Designing a nanobody against a HicB family antitoxin

The target is a bacterial HicB family antitoxin from a type II toxin-antitoxin system: MNTKYEIVVYWSEGDGCFLAEVPELPKLITDGATRVEALRNAETMIEAYLQTANEAGWSVPEPCGRLAFA

The starting binder is this nanobody (VHH): QVQLQESGGGLVQAGGSLRVSCAASGRTSGIKVTAWFRQAPGKEREFLAAMLRNGRTVYGDSVRGRFTISRDYAKNSVDLQLDGLRPEDTAVYYCAAALEYGPVGIPATYDYWGQGTQVTVSS

Predicted starting complex, target first:
Amino acid sequence: MNTKYEIVVYWSEGDGCFLAEVPELPKLITDGATRVEALRNAETMIEAYLQTANEAGWSVPEPCGRLAFA
Amino acid sequence: QVQLQESGGGLVQAGGSLRVSCAASGRTSGIKVTAWFRQAPGKEREFLAAMLRNGRTVYGDSVRGRFTISRDYAKNSVDLQLDGLRPEDTAVYYCAAALEYGPVGIPATYDYWGQGTQVTVSS
């Protein structure tokens, strides 16, 4: 399965931690005490999500590489 | 414990609007995501929208542009504005709350659920 989605990691003041979002899969949100932890959790969640989608027969967008805006 | 109470459902003509509200009570400080789902008879619960604690919003694909999630600080509620209603929007609308981040479109992410409020759209 192609898991090469862009991941955006940012500080959330309200949560007191880093959040990781996947713009191409906007329903996927993870957190971590560090940037690296949030990123690793997002990678794990992407893999789990795509496995579920494959088993259920859902379509998912293909990764597009670098998105137009930051 | 967290208790969620939906309100604002009812009968409306096609093309009309409703606002459904989700009031949370109890130990609400741990809530990281509040979301709205709906369930029509014989169908699975469908994700509509989520509000993260930091104000970030996420929408389901089928309702993008027609429904708006917002926080009402005066009522301490998370509301869903339902515009351009169609008969296929007829369902029980559920509020849900999660104590941990995760996939917001999956019902299993959520720890607490309201009883639901019926929205019926007539043609």

Numbering runs sequentially along each chain and follows no antibody scheme. The site centres on the target strand L28 to D31 and the loop before it, L25 to K27. On one side lie target residues Y10, S12, D15, L19 and E21, and on the other the helical residues M45 and Y49.

The nanobody's CDR3 runs along that strand, with G102 and V104 making backbone hydrogen bonds to target I29 and K27, and Y101 and P103 packing nearby. Binder K32 in CDR1 forms a salt bridge with target D31, while R53 and R56 in CDR2 pair with target D15 and E21. Nothing here has been measured, and every structure and outcome comes from a prediction model. Each design is compared with the reference, meaning the best sequence so far, which is initially the starting one.

V104P, in CDR3, gives a large predicted loss. The valine packs against target K27 and hydrogen bonds to its backbone, whereas the proline version has no reliable placement on the target. Proline lacks an amide hydrogen and restricts the backbone, which probably spoils the pairing.

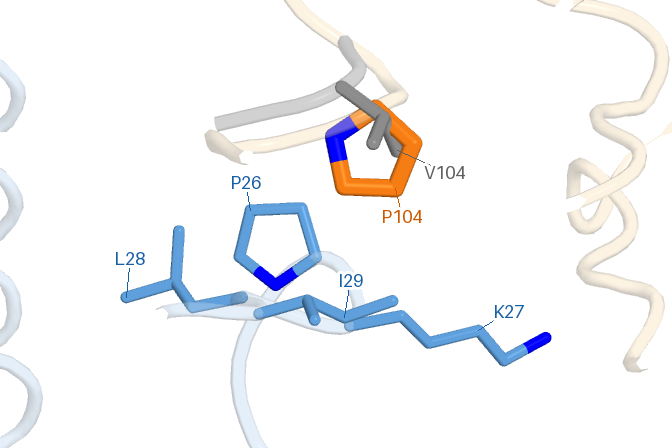
V104P near target P26, K27, L28 and I29, with the old side chain gray, the new one orange and target residues blue. These views use one predicted model apiece and draw its polar contacts as dashes; the description keeps to bonds found in a majority of the models.

Combining R53S in CDR2 with G102A in CDR3 also produces a large predicted loss. In the reference, the arginine pairs with target D15 and the glycine bonds to the backbone of target I29. The model cannot settle on a complex for this design, and the missing charge, the added methyl group or both could be responsible.

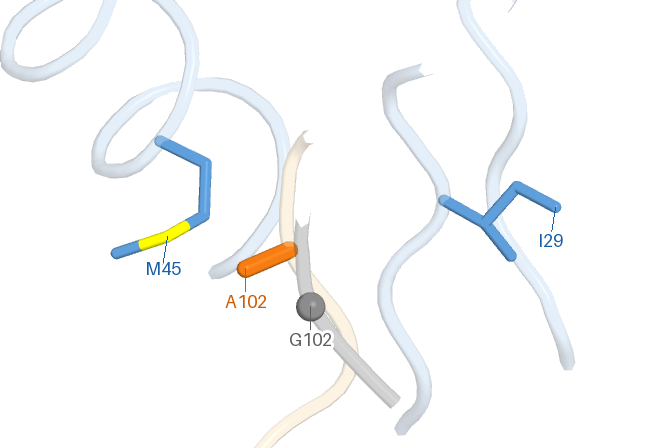
G102A beside target I29 and M45.

G105L, further along CDR3, comes out as a predicted loss. The glycine only grazes target K27, yet with leucine the binding arrangement becomes uncertain. A position with so little contact may still have limited room.

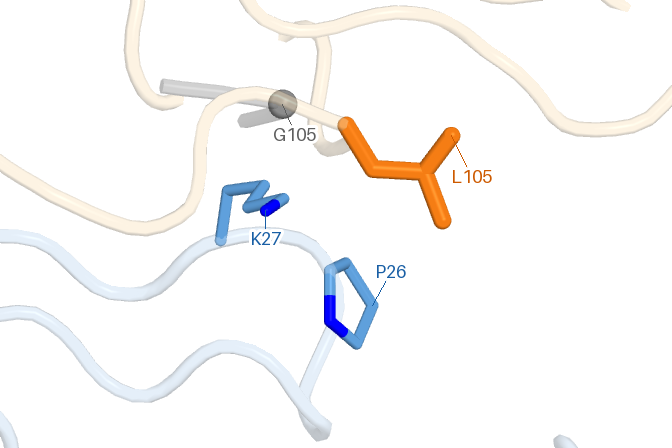
G105L with target P26 and K27.

V104I brings a predicted gain and becomes the reference. Isoleucine keeps the backbone bond and packing with target K27, and it also reaches target I29. Elsewhere, binder N54 picks up a hydrogen bond to target S12. The likely benefit is extra hydrophobic contact from a residue that retains valine's strand-friendly beta branching.

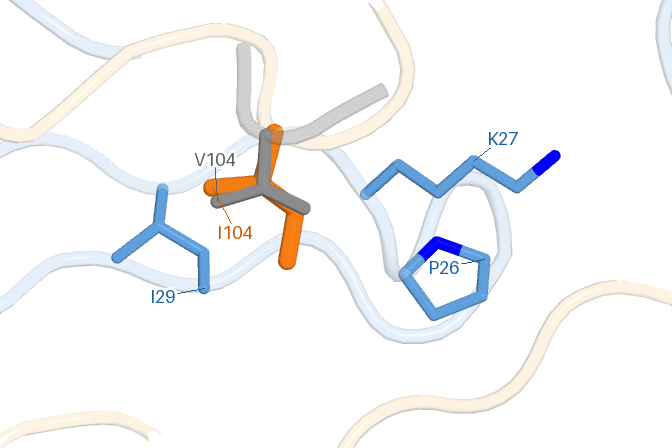
V104I alongside target P26, K27 and I29.

With G102N, the result is a large predicted loss. The glycine sits backbone to backbone with target I29, and the asparagine design yields no trustworthy complex. This close approach may depend on glycine's conformational freedom.

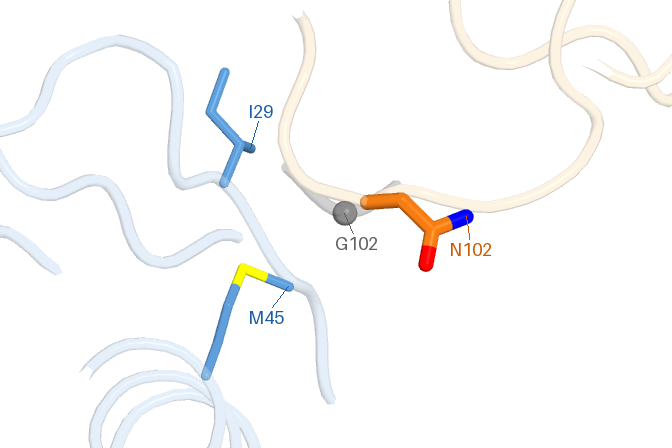
G102N near target I29 and M45.

S29F in CDR1, together with G102N, is again a large predicted loss. Binder S29 has no consistent contact with the target, G102 supplies the bond to target I29, and the altered nanobody cannot be placed with confidence. Since G102N does this alone, all we learn about the phenylalanine is that it provides no rescue.

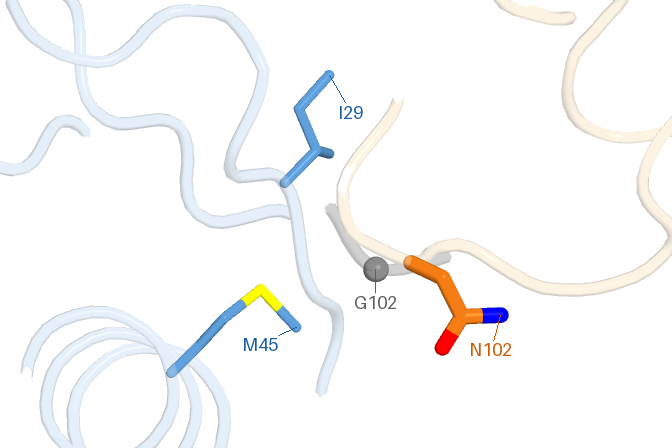
The G102N change of this pair, with target I29 and M45.

Pairing N54S in CDR2 with I104R leads to a large predicted loss. The asparagine hydrogen bonds to target Y10 and S12, while the isoleucine lies against target K27 and I29. No dependable structure emerges for the pair. Serine may be too short, and arginine would bring a positive charge near the target's lysine, but the effects cannot be separated.

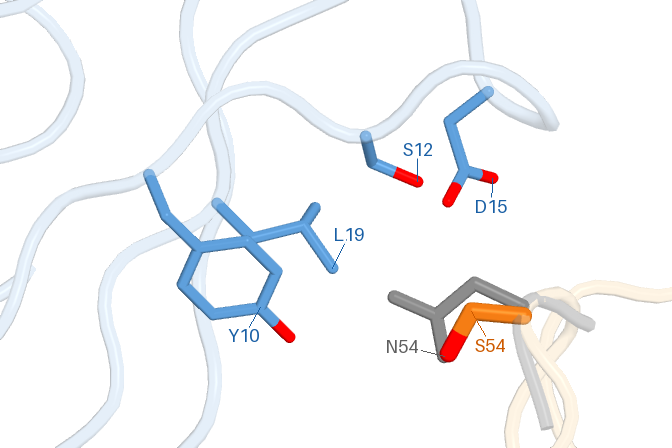
N54S laid onto the earlier design's pose, with target Y10, S12, D15 and L19.

I106L, in CDR3, registers a predicted gain and joins I104 in the reference. The isoleucine has no lasting target contact, and the leucine merely brushes target W58. So faint a contact does not really explain the gain.

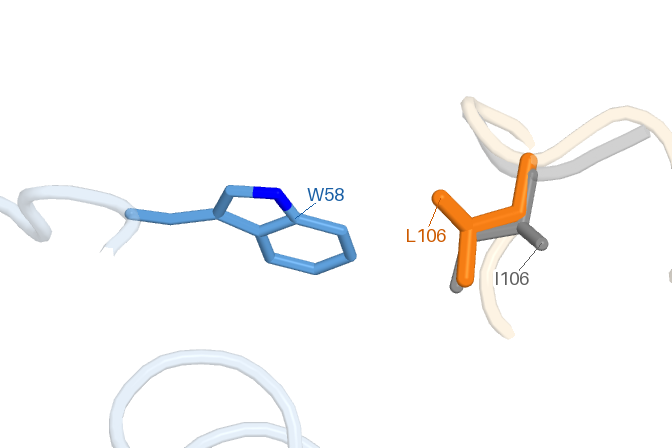
I106L and target W58.

Two CDR2 changes, L52Y and V58Y, together cause a large predicted loss. Binder L52 rests on target I29, and binder V58 on target P26 and K27. With both tyrosines, the model finds no convincing fit. The rings may be too bulky for spaces that suit smaller aliphatic groups, though either one could be the problem.

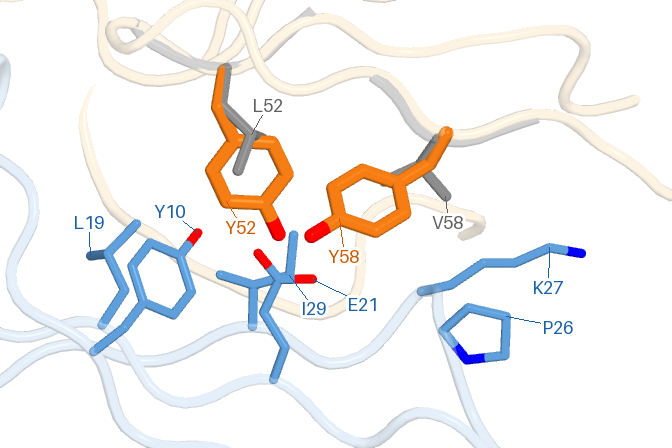
L52Y and V58Y laid onto the earlier design's pose, among target Y10, L19, E21, P26, K27 and I29.

G105A leaves the prediction essentially unchanged. Where glycine just skims target K27, alanine packs against target P26 and K27 and bonds to the P26 backbone. Framework residue D61 gains a salt bridge to target K27, and binder P103 gains packing with target P26 and L28. However, binder F47, N54 and V58 lose their respective contacts with target K27, Y10 and P26. The exchanges appear to cancel, and the reference keeps glycine.

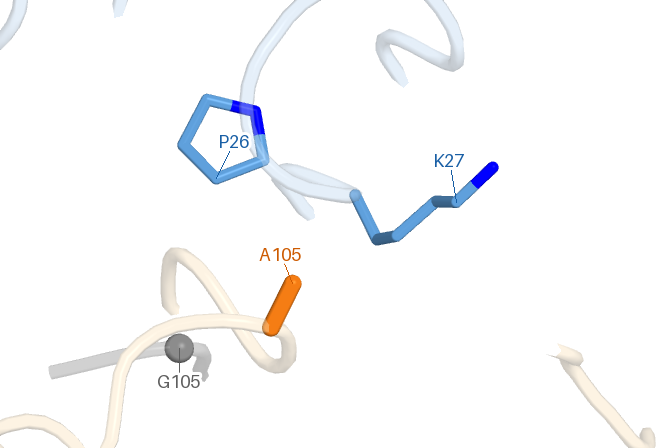
G105A next to target P26 and K27.

G105L, now in the background of I104 and L106, shows a large predicted loss. Once more, replacing the glycine at the fringe of target K27 leaves the complex poorly defined. As alanine is tolerated, the position seems to accept a methyl group but not leucine's bulk.

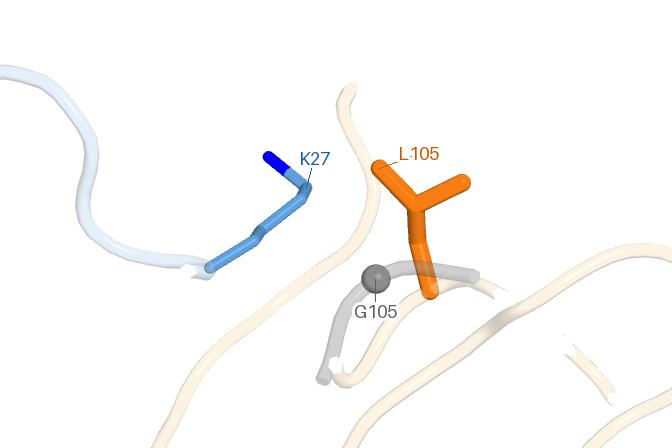
G105L beside target K27.

For L52D, the model predicts a large loss. The leucine's packing against target I29 gives way to an uncertain placement of the whole nanobody. Aspartate is a poor partner for a hydrophobic side chain, and nearby target E21 might repel it as well.

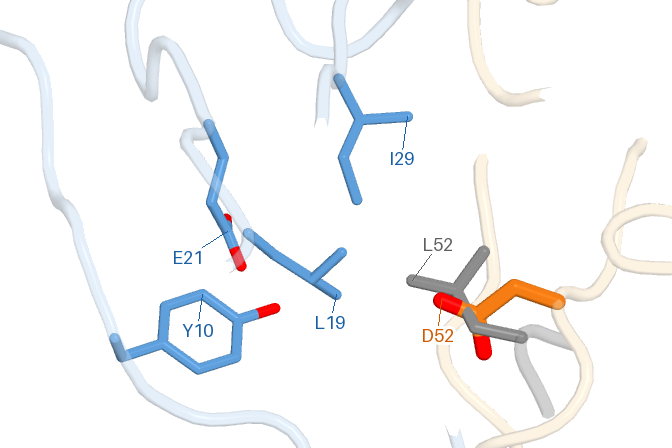
L52D with target Y10, L19, E21 and I29.

Y101L, in CDR3, carries a large predicted loss. The tyrosine hydrogen bonds to target D15 and spreads across target L19 and the central strand, while the leucine design has no well-supported arrangement. Leucine is hydrophobic too, but it lacks the broad ring and hydroxyl that presumably suit this mixed surface.

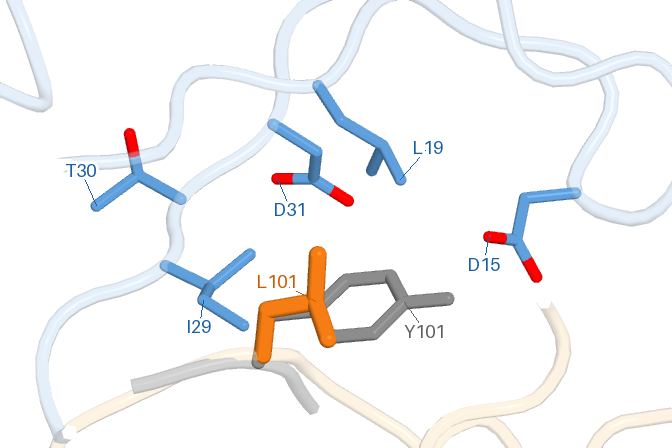
Y101L among target D15, L19, I29, T30 and D31.

P103F and A108E, both in CDR3, deliver a predicted gain, and both enter the reference. At this stage the proline packs only against target M45, whereas phenylalanine spans target L25, P26, L28, M45 and Y49, a hydrophobic patch between loop and helix. Binder I104 and G105 gain backbone bonds to target P26, and binder D61 forms a salt bridge with target K27. In exchange, binder N54 lets go of target Y10 and binder V58 of target P26. Position 108 has no steady contact before or after, so the contacts point toward the phenylalanine, although this design alone cannot assign the credit.

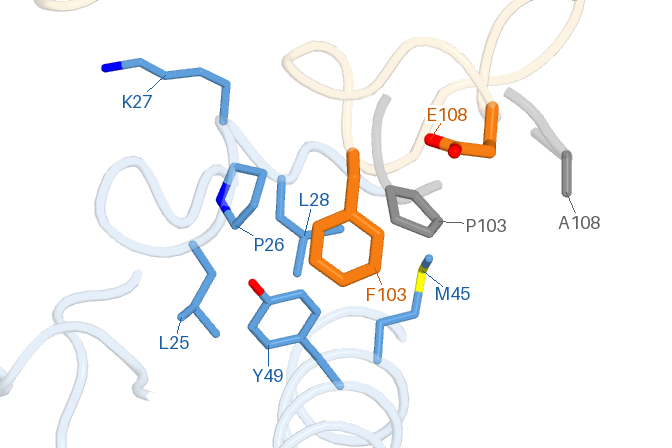
P103F and A108E, with target L25, P26, K27, L28, M45 and Y49.

G102W results in a predicted loss. Tryptophan keeps the backbone bond to target I29 and adds packing against target T30 and M45, and binder Y101 also gains contact with T30. Meanwhile, binder F103 and I104 lose their hold on target P26, and the bridge from binder D61 to target K27 disappears. A large side chain can therefore be modelled here, but it seems to shift the nanobody away from the target loop.

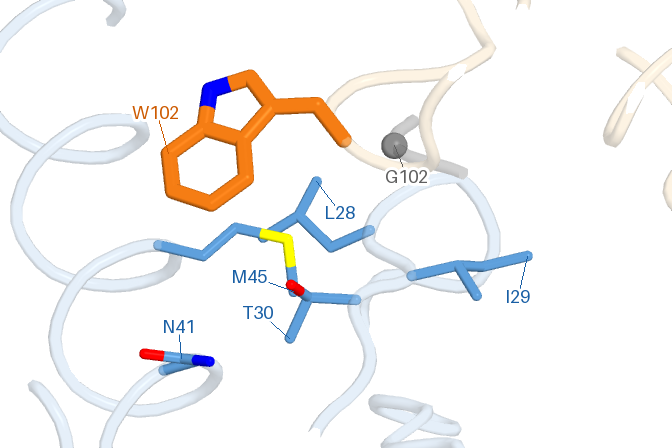
G102W near target L28, I29, T30, N41 and M45.

Making G102M and F103M together gives a large predicted loss. Binder M102 retains the bond to target I29. Binder M103 touches M45, A48 and Y49 on the target helix, but gives up the phenylalanine's contacts with target L25, P26 and L28. Binder V58 and D61 part from target K27, and binder I104 loses its bond to target P26, although binder N54 regains target Y10. A looser grip on the target loop is a plausible cause, and either change could contribute.

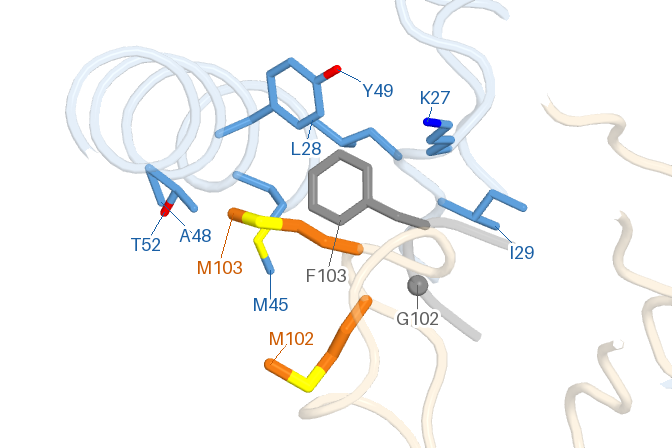
G102M and F103M, with target K27, L28, I29, M45, A48, Y49 and T52.

Y101L, made in the reference that carries F103 and E108, is a large predicted loss. This time there is a structure to read. Leucine packs along target I29, T30 and D31 but misses target L19 and D15, including the hydrogen bond. Binder I104 and G105 also lose their backbone bonds to target P26, suggesting that the tyrosine helps position the rest of CDR3.

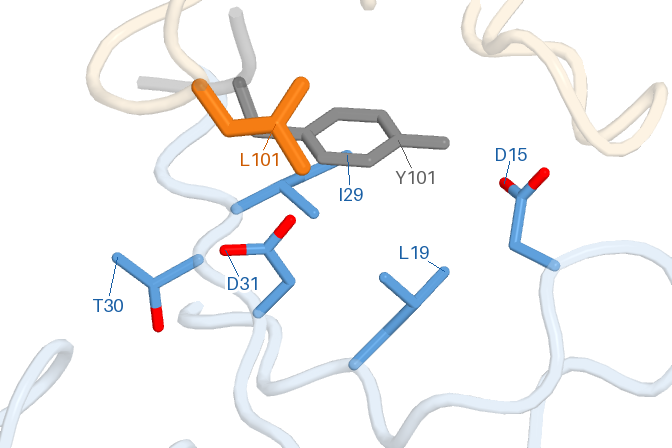
Y101L in this background, with target D15, L19, I29, T30 and D31.

I104W produces a large predicted loss. Isoleucine bonds to the backbone of target P26 and K27 and packs against target K27 and I29, while tryptophan leaves the model without a credible complex. Its wide, rigid ring probably cannot fit where valine and isoleucine do without disturbing the backbone pairing.

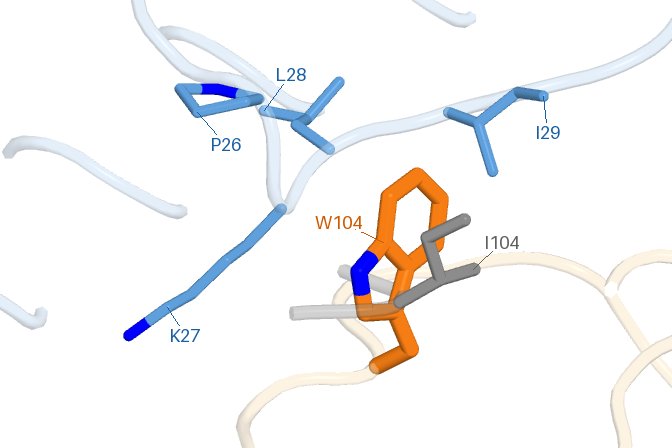
I104W beside target P26, K27, L28 and I29.

F103P, which restores the original proline while keeping E108, comes back as a predicted loss. Packing at this position shrinks to target M45 alone. The backbone bonds from binder I104 and G105 to target P26 go, as does the salt bridge from binder D61, while binder N54 and V58 recover target Y10 and P26. This isolates the phenylalanine as a contributor to the earlier gain, and it stays in the reference.

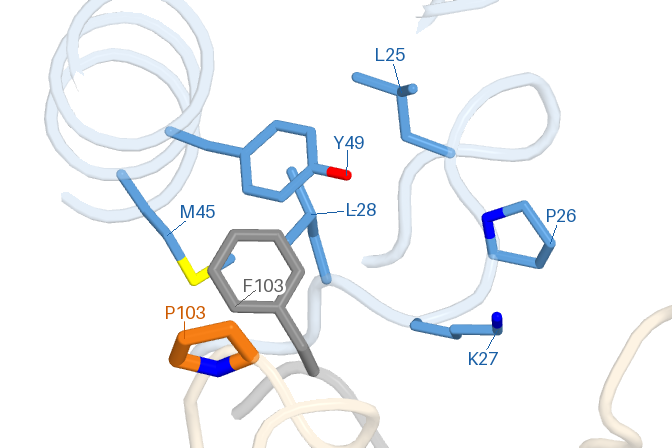
F103P with target L25, P26, K27, L28, M45 and Y49.

The best design overall carries P103F, V104I, I106L and A108E. It represents a large predicted gain over the start, with moderate confidence in the modelled interface.

Its sequence is: QVQLQESGGGLVQAGGSLRVSCAASGRTSGIKVTAWFRQAPGKEREFLAAMLRNGRTVYGDSVRGRFTISRDYAKNSVDLQLDGLRPEDTAVYYCAAALEYGFIGLPETYDYWGQGTQVTVSS

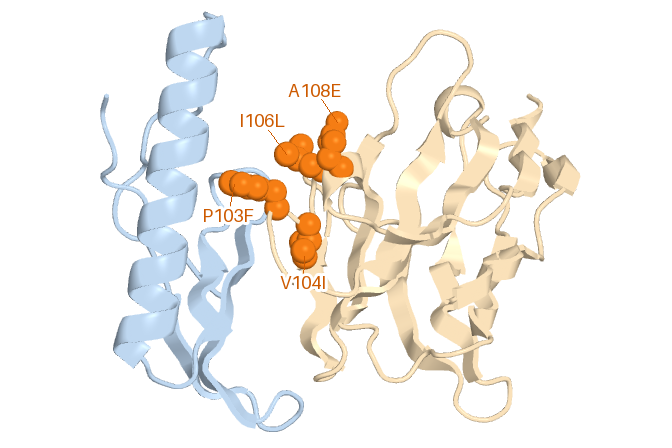
The whole final complex, with the target pale blue, the binder pale orange and side chains that differ from the start as orange spheres.

For this target, the predictions favor a CDR3 that pairs its backbone with target P26, K27 and I29 and is anchored by aromatic side chains. Tyrosine at binder position 101 reaches target D15 and L19, and phenylalanine at 103 bridges the target's loop and helix. Position 102 does best as glycine, 104 as a beta-branched hydrophobic residue, preferably isoleucine, and 105 as glycine or alanine. Leucine is favored at 106, where it ends up against target P26, while binder E108 has no demonstrated role of its own.

Around that core, the favored design keeps aliphatic L52 and V58 against target I29 and K27, and a hydrogen bond from N54 to target S12. Binder K32, R53, R56 and D61 complement the charges of target D31, D15, E21 and K27, respectively, though none of these pairs is tested alone. The predictions argue against replacing binder Y101 or G102, and against proline or tryptophan at 104, leucine at 105, aspartate at 52, or tyrosines at both 52 and 58. They favor added packing when it also preserves the binder's hold on the target's P26 and K27 loop.